# Redesigning a minibinder for a bacterial universal stress protein

The target is a bacterial universal stress protein.

Target sequence: MIKIEKILFPTDFSACSKHALKYALDIAVERGAKLYILHVIPKINVPVGTGGLTFPVSKLYEDMENEAKKNIYRLVPKRFMEKIQVENIIIRGTPFQEINKAAQKYDIDLITIATHGRTGLSHAILGSTAERVVRTAPCPVLCVRYRER

Starting binder sequence: NDDDDNLSKSELEQKATDLFRERIQFLRDVLGVGSEPEELKDPGDKAKYKSITQQIVSVLKKLKKKQ

A model of the two together, with the target as the first chain:
Amino acid sequence: MIKIEKILFPTDFSACSKHALKYALDIAVERGAKLYILHVIPKINVPVGTGGLTFPVSKLYEDMENEAKKNIYRLVPKRFMEKIQVENIIIRGTPFQEINKAAQKYDIDLITIATHGRTGLSHAILGSTAERVVRTAPCPVLCVRYRER
Amino acid sequence: NDDDDNLSKSELEQKATDLFRERIQFLRDVLGVGSEPEELKDPGDKAKYKSITQQIVSVLKKLKKKQ
Repeated sequence: MIKIEKILFPTDFSACSKHALKYALDIAVERGAKLYILHVIPKINVPVGTGGLTFPVSKLYEDMENEAKKNIYRLVPKRFMEKIQVENIIIRGTPFQEINKAAQKYDIDLITIATHGRTGLSHAILGSTAERVVRTAPCPVLCVRYRER
Repeated sequence: NDDDDNLSKSELEQKATDLFRERIQFLRDVLGVGSEPEELKDPGDKAKYKSITQQIVSVLKKLKKKQ
């Protein structure tokens, strides 16, 4: 039998991502797996020539981290918290790179990821992050589609 | 924005913070997690990203004047 003991779930807190979470939670309960929930805080691009040194970019990152902590804390329904171990990870960086790094660092057996971002359907079958993760991940990737019409 | 000329330094800082957050959220809404602005393909989406960026530039220039 294939062992699934550690599941990585990257999230942007979107509806598409929350739909994919249902699959990660069900698999984690069925297999008794630990669930790692990852949110990657994106790079803040400051426009050139604006004197950005005087703008508190570090405070903006802190505010985004605090917001992500609140969102991630509320993400998993209480009934699942009693059934599985959950570890929350918030990190700054490039999403696909940080997803793959976490998969290596924690020896992840399965990545569960939404195929698209917040707006749902695009012309592509996979969003750019999901596509890059599928191509480079060190473990199997379950891509979850949210195509409610 | 001429209305911004009446804002305090603290109010301008908060406005810049809100605009940076709005621009990040816009990319997430259109492209998903980890998206870069260069990946925008729709002309309307490119225009909106540019518009928010122009608003950020305006606010930051006013912050520089208040230093």

All structures and binding outcomes described here are computed predictions, not measurements.

## Trial 1

Binder alanine 16 changes to glutamine and leucine 63 to phenylalanine. Ala16 rests against target Phe55, which Leu63 grazes. The variant ranks far lower than the starting design, which remains the parent sequence. No reliable pose emerges, so crowding around Phe55 is only a guess.

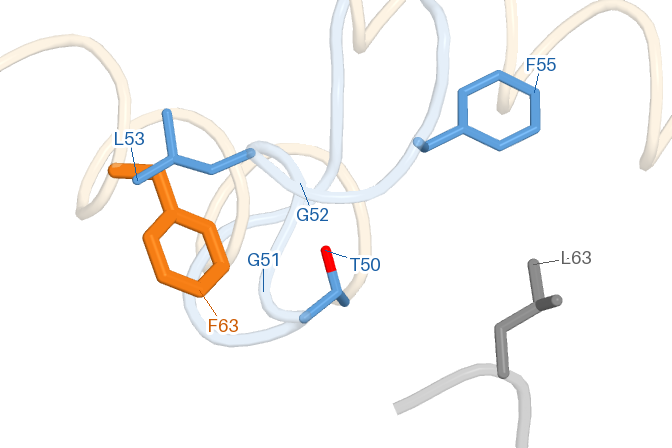
Leucine 63 to phenylalanine, overlaid on the earlier pose near target Leu53 and Phe55, with the old side chain gray, the new orange and target residues blue. The close-ups each come from a single predicted structure, whose polar contacts are dashed; a bond that most other predictions lack is treated as absent in the text.

## Trial 2

Binder threonine 17 changes to serine and leucine 31 to glycine. Thr17 brushes target Phe55, Leu60 and Asp63; Leu31 has no stable contact. The pair ranks higher and becomes the parent sequence. Gly31 approaches target Gly127 and Ser128, and binder Ile24 gains target Pro42. Removing a side chain may allow a closer fit.

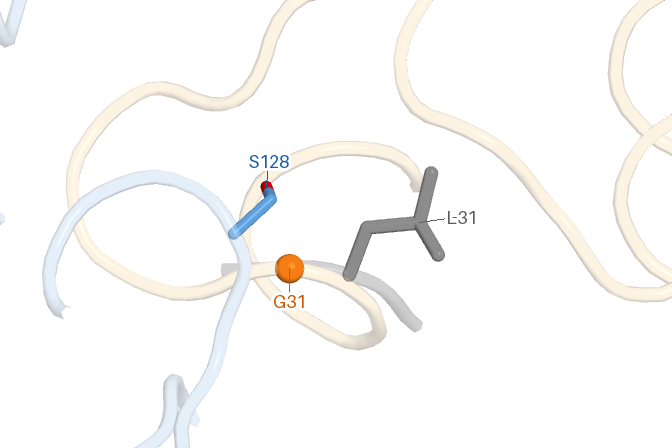
Leucine 31 to glycine beside target Ser128.

## Trial 3

Binder glutamate 36 changes to glutamine and leucine 60 to valine. Glu36 grazes target Thr94 and Pro95, while Leu60 lies against target Thr50 and Phe55. Predicted affinity is lower, so the parent sequence stands. Val60 keeps Thr50 but loses Phe55, perhaps being too short to span both.

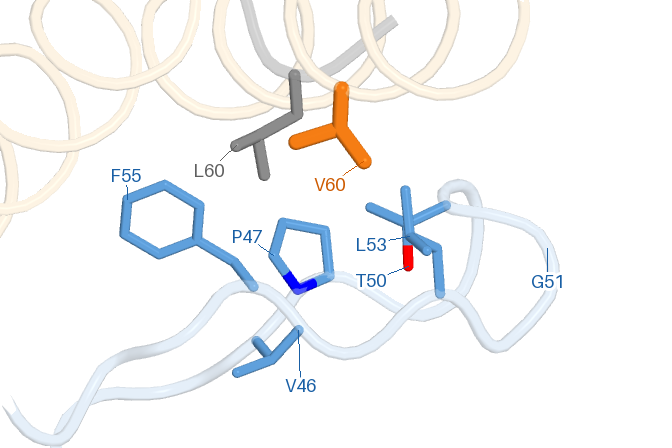
Leucine 60 to valine near target Thr50 and Phe55.

## Trial 4

Binder phenylalanine 20 and arginine 21 both change to isoleucine. Phe20 nestles among target Ile44, Val46, Pro47, Phe55 and Leu60, the last also touching Arg21. The variant underperforms in silico. Ile21 adds target Met64, but Ile20 retains only Phe55 and Leu60, suggesting that the ring fills this hydrophobic patch better.

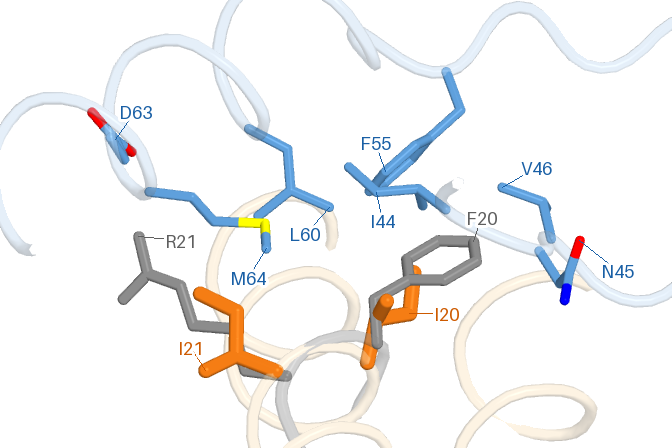
Phenylalanine 20 and arginine 21 to isoleucine, near target Phe55, Leu60 and Met64.

## Trial 5

Binder glutamate 39 changes to valine and leucine 60 to asparagine. Glu39 hydrogen-bonds to target Ser128 and forms a salt bridge with Arg132; Leu60 contacts target Thr50 and Phe55. The pair is computed to be unfavorable. Its pose is uncertain, though losing either a charge pair or a hydrophobic contact could hurt.

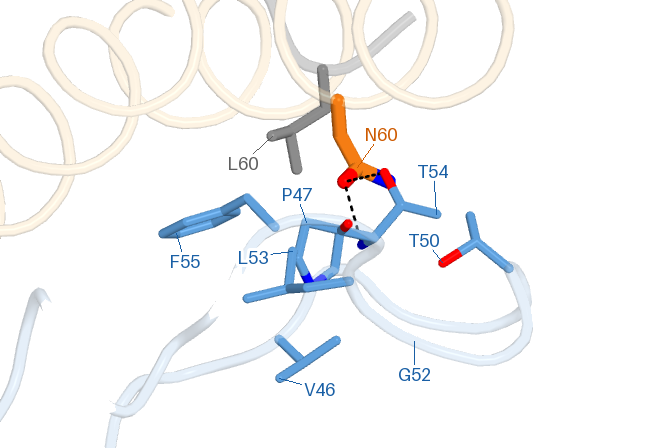
Leucine 60 to asparagine near target Thr50 and Phe55.

## Trial 6

Binder phenylalanine 20 changes to methionine and glycine 31 to serine. Phe20 occupies the hydrophobic patch, and Gly31 skims target Gly117, Gly127 and Ser128. This design ranks lower. Met20 misses target Ile44 and Pro47, and Ser31 grazes only Gly127. A flexible chain may replace the broad ring poorly.

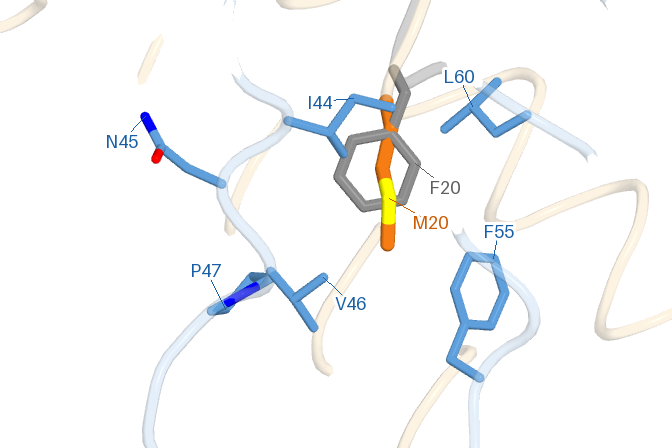
Phenylalanine 20 to methionine among target Ile44, Pro47 and Phe55.

## Trial 7

Binder glutamate 13 changes to leucine and serine 35 to glycine. Glu13 touches target Pro56; Ser35 brushes target Ser128 and Thr129. Predicted affinity is essentially unchanged, and the parent sequence stays. Leu13 adds target Phe55, so an extra hydrophobic contact need not bring a net gain.

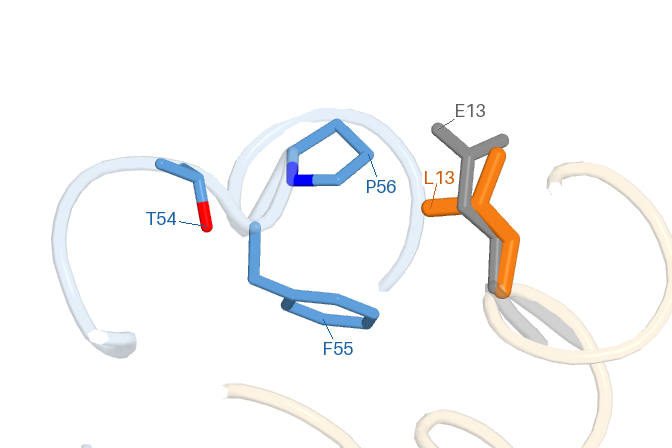
Glutamate 13 to leucine beside target Phe55 and Pro56.

## Trial 8

Binder arginine 21 changes to glutamine and serine 35 to valine. Arg21 leans on target Leu60, while Ser35 skims target Ser128 and Thr129. The combination ranks lower. Val35 presses against Ser128, and binder Val33 loses its backbone hydrogen bond to Thr129. The branched side chain may displace the binder's loop.

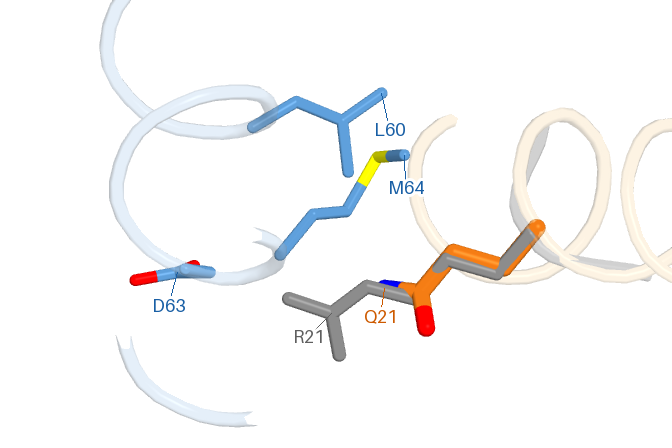
Arginine 21 to glutamine near target Leu60, Asp63 and Met64.

## Trial 9

In the binder's loop, valine 33 changes to tyrosine and glutamate 39 to aspartate. Val33 contacts target Asp12 and Thr129; Glu39 engages target Ser128 and Arg132. The variant outperforms the parent sequence in silico and replaces it. Tyr33 adds target Pro10, Thr11 and Pro95, plus a hydrogen bond to the Val40 backbone. Asp39 preserves the existing contacts, so tyrosine's reach is the likelier cause, though it is not tested alone.

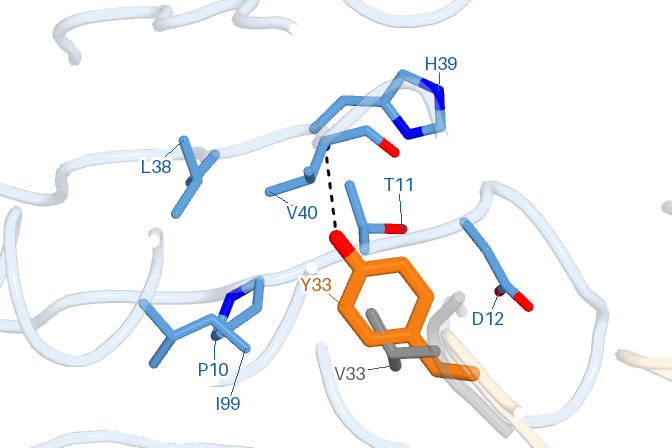
Valine 33 to tyrosine among target Pro10, Thr11, Asp12 and Val40.

## Trial 10

Binder arginine 28 changes to threonine, serine 35 to alanine and valine 57 to threonine. Arg28 contacts target Asp12, Ser35 grazes target Ser128 and Thr129, and Val57 meets target Pro47 and Thr50. Predicted affinity is higher, and all three substitutions carry forward. Thr28 only brushes Asp12 and Thr57 loses Pro47, while binder Lys64 gains target Thr54. These contacts do not clearly explain the gain.

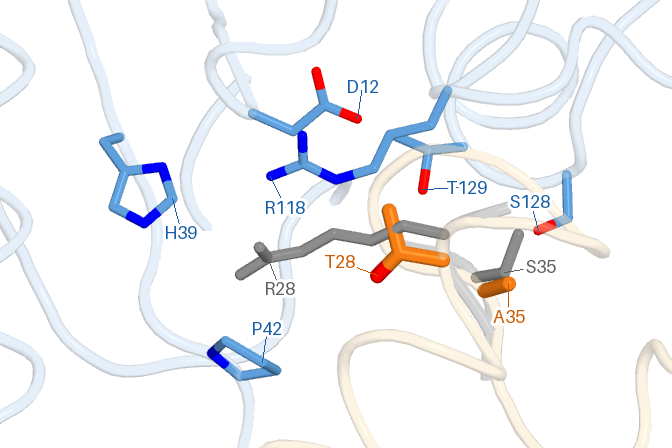
Arginine 28 to threonine and serine 35 to alanine, near target Asp12, Ser128 and Thr129.

## Trial 11

Binder glutamate 13 changes to aspartate and arginine 21 to tyrosine. Glu13 rests on target Pro56; Arg21 touches target Leu60 and, in this parent sequence, pairs with Glu67. The substitutions are computed to be unfavorable. Asp13 scarcely reaches Pro56 and Tyr21 has no lasting contact, so lost packing and the missing salt bridge may both matter.

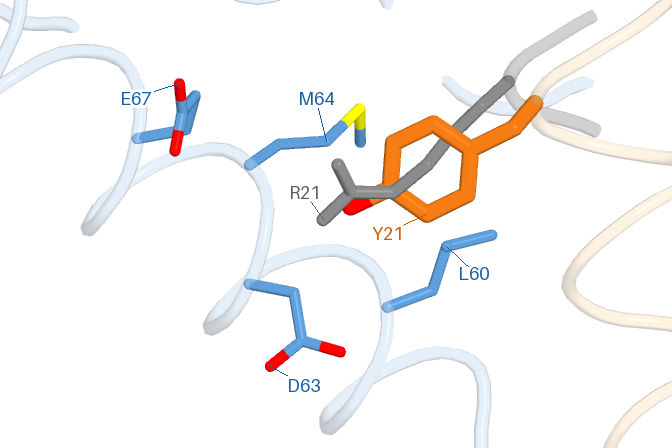
Arginine 21 to tyrosine near target Leu60 and Glu67.

## Trial 12

Binder arginine 23 and leucine 27 both change to glutamine. Arg23 hydrogen-bonds to the backbone of target Asn45; Leu27 has no steady partner. The result ranks higher and becomes the parent sequence. Both glutamines merely graze Asn45, but hydrogen bonds rearrange elsewhere. The backbones of binder Gly31 and Gly32 now bond to target Thr129, while binder Tyr33 gives up bonds to target Thr11, Val40 and Thr129 and bonds to Asp12. The benefit may therefore be indirect.

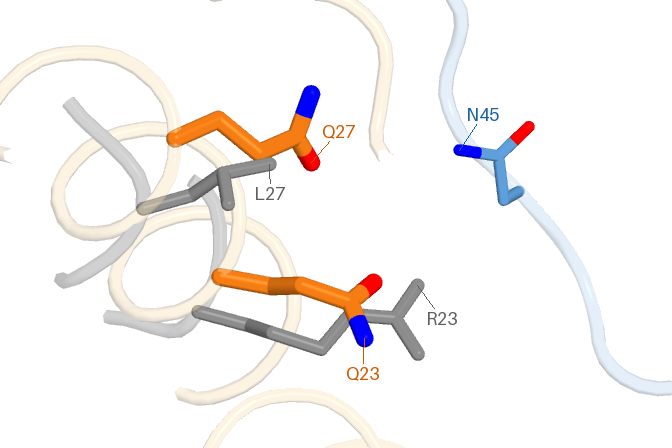
Arginine 23 and leucine 27 to glutamine, beside target Asn45.

## Trial 13

Binder serine 17 changes to isoleucine and tyrosine 33 to aspartate. Ser17 skims target Phe55 and Leu60; Tyr33 sits among target Pro10, Thr11, Asp12, Ile113 and Thr129 and bonds to the Ala114 backbone. Predicted affinity is far lower. Ile17 reaches target Lys59, but Asp33 contacts only target Pro95. Aspartate probably underfills the site and may be repelled by Asp12.

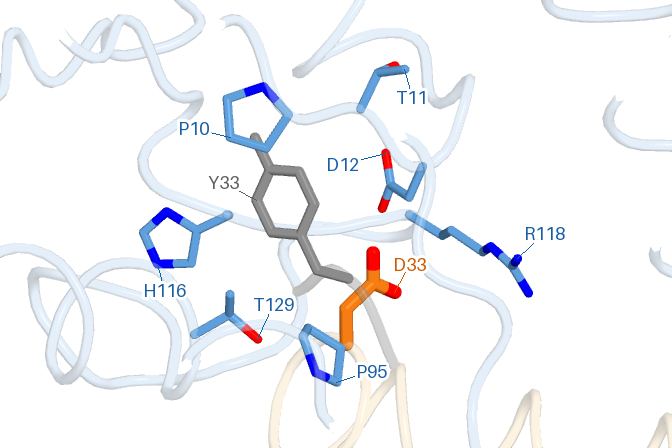
Tyrosine 33 to aspartate near target Pro10, Asp12 and Pro95.

## Trial 14

Binder alanine 35 changes to methionine and aspartate 39 to glycine. Ala35 brushes target Ser128 and Thr129; Asp39 touches Ser128 and pairs with target Arg132. The design underperforms badly in silico. Neither new residue holds a contact, and binder Gly31 and Gly32 lose their bonds to Thr129. The missing charge, the added bulk or both may unseat the loop.

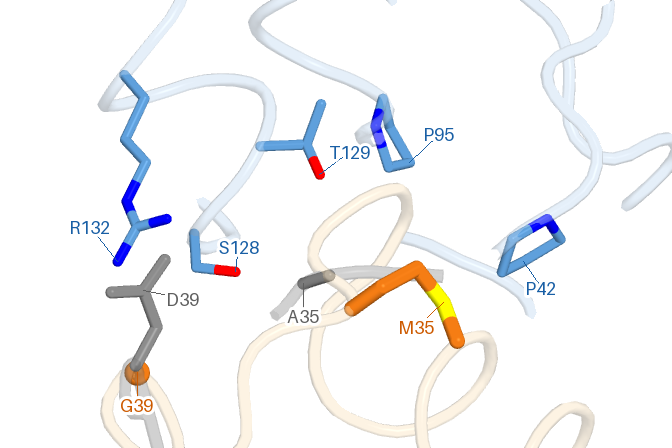
Aspartate 39 to glycine and alanine 35 to methionine, near target Ser128, Thr129 and Arg132.

## Trial 15

Binder tyrosine 49 changes to glutamine and leucine 60 to alanine. Tyr49 hydrogen-bonds to target Asn45, and Leu60 spans target Thr50 and Phe55. The pair ranks far lower. Gln49 loses its partner and Ala60 keeps only Thr50, which probably loosens this helix at separate points.

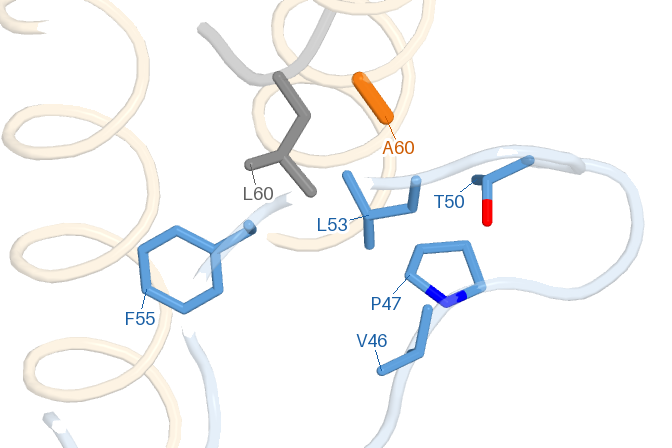
Leucine 60 to alanine near target Thr50 and Phe55.

## Trial 16

Binder phenylalanine 20 changes to glutamine and leucine 63 to isoleucine. Phe20 fills the hydrophobic patch, and Leu63 rests on target Phe55. The change is computed to be strongly unfavorable. Gln20 keeps only target Ile44, and Ile63 has no stable contact. A polar amide likely suits this oily surface poorly.

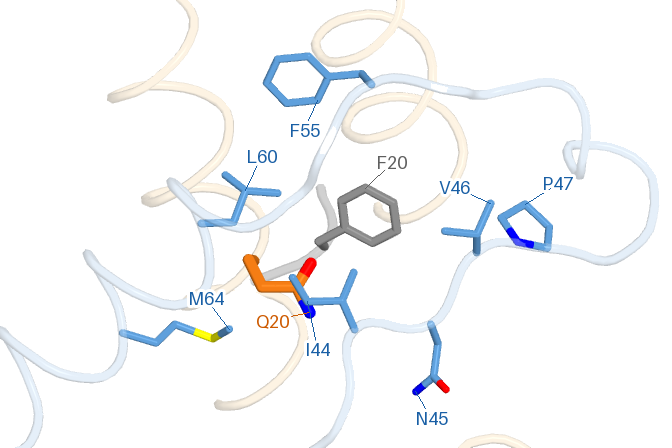
Phenylalanine 20 to glutamine among target Ile44, Val46 and Phe55.

## Trial 17

Binder aspartate 45 changes to glutamate and leucine 60 to tryptophan. Asp45 has no steady partner; Leu60 meets target Thr50 and Phe55. The variant ranks lower. Trp60 adds target Val46, Pro47 and Leu53 and hydrogen-bonds to Thr50, yet binder Phe20 and Thr53 lose Pro47, and binder Thr57 loses Thr50. The large ring seems to gain contacts at its neighbors' expense.

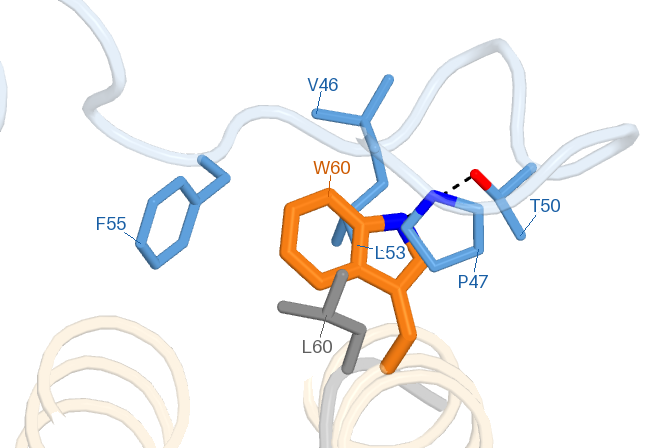
Leucine 60 to tryptophan among target Pro47, Thr50 and Phe55.

## What this target wants from a binder

The best design carries the substitutions from trials 2, 9, 10 and 12, and ranks far higher than the start, with a confidently predicted interface.

Final binder sequence: NDDDDNLSKSELEQKASDLFREQIQFQTDVGGYGAEPEDLKDPGDKAKYKSITQQITSVLKKLKKKQ

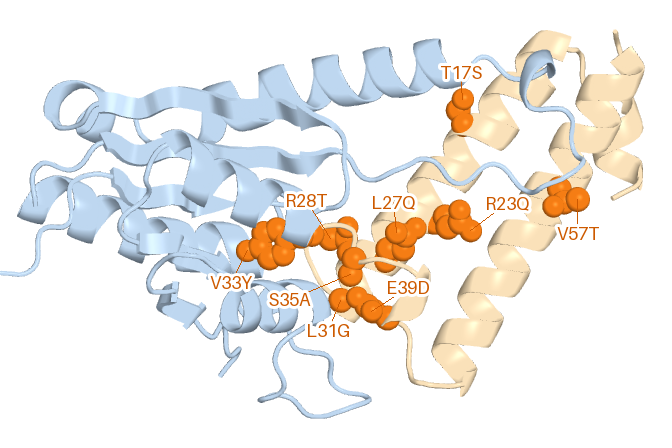
The final complex, with the target pale blue, the binder pale orange and side chains that differ from the start as orange spheres.

Because every trial combines substitutions, preferences at single positions are inferences. On the binder's helices, the predictions favor phenylalanine at 20 and leucine at 60, covering the hydrophobic surface around target Pro47 and Phe55. Binder Ala16 and Leu63 flank that surface, and Arg21 can pair with target Glu67.

In and around the binder's loop, they favor glycine at 31 for backbone bonding to target Ser128 and Thr129, tyrosine at 33 to fill the site by target Pro10 and Asp12, a small residue at 35, and an acidic residue at 39 facing target Arg132.

The predictions argue against removing the ring at binder position 20 or 33, removing the charge at 21 or 39, adding bulk at 35, and placing a smaller, polar or much larger side chain at 60. New contacts appear to help most when these anchors stay in place.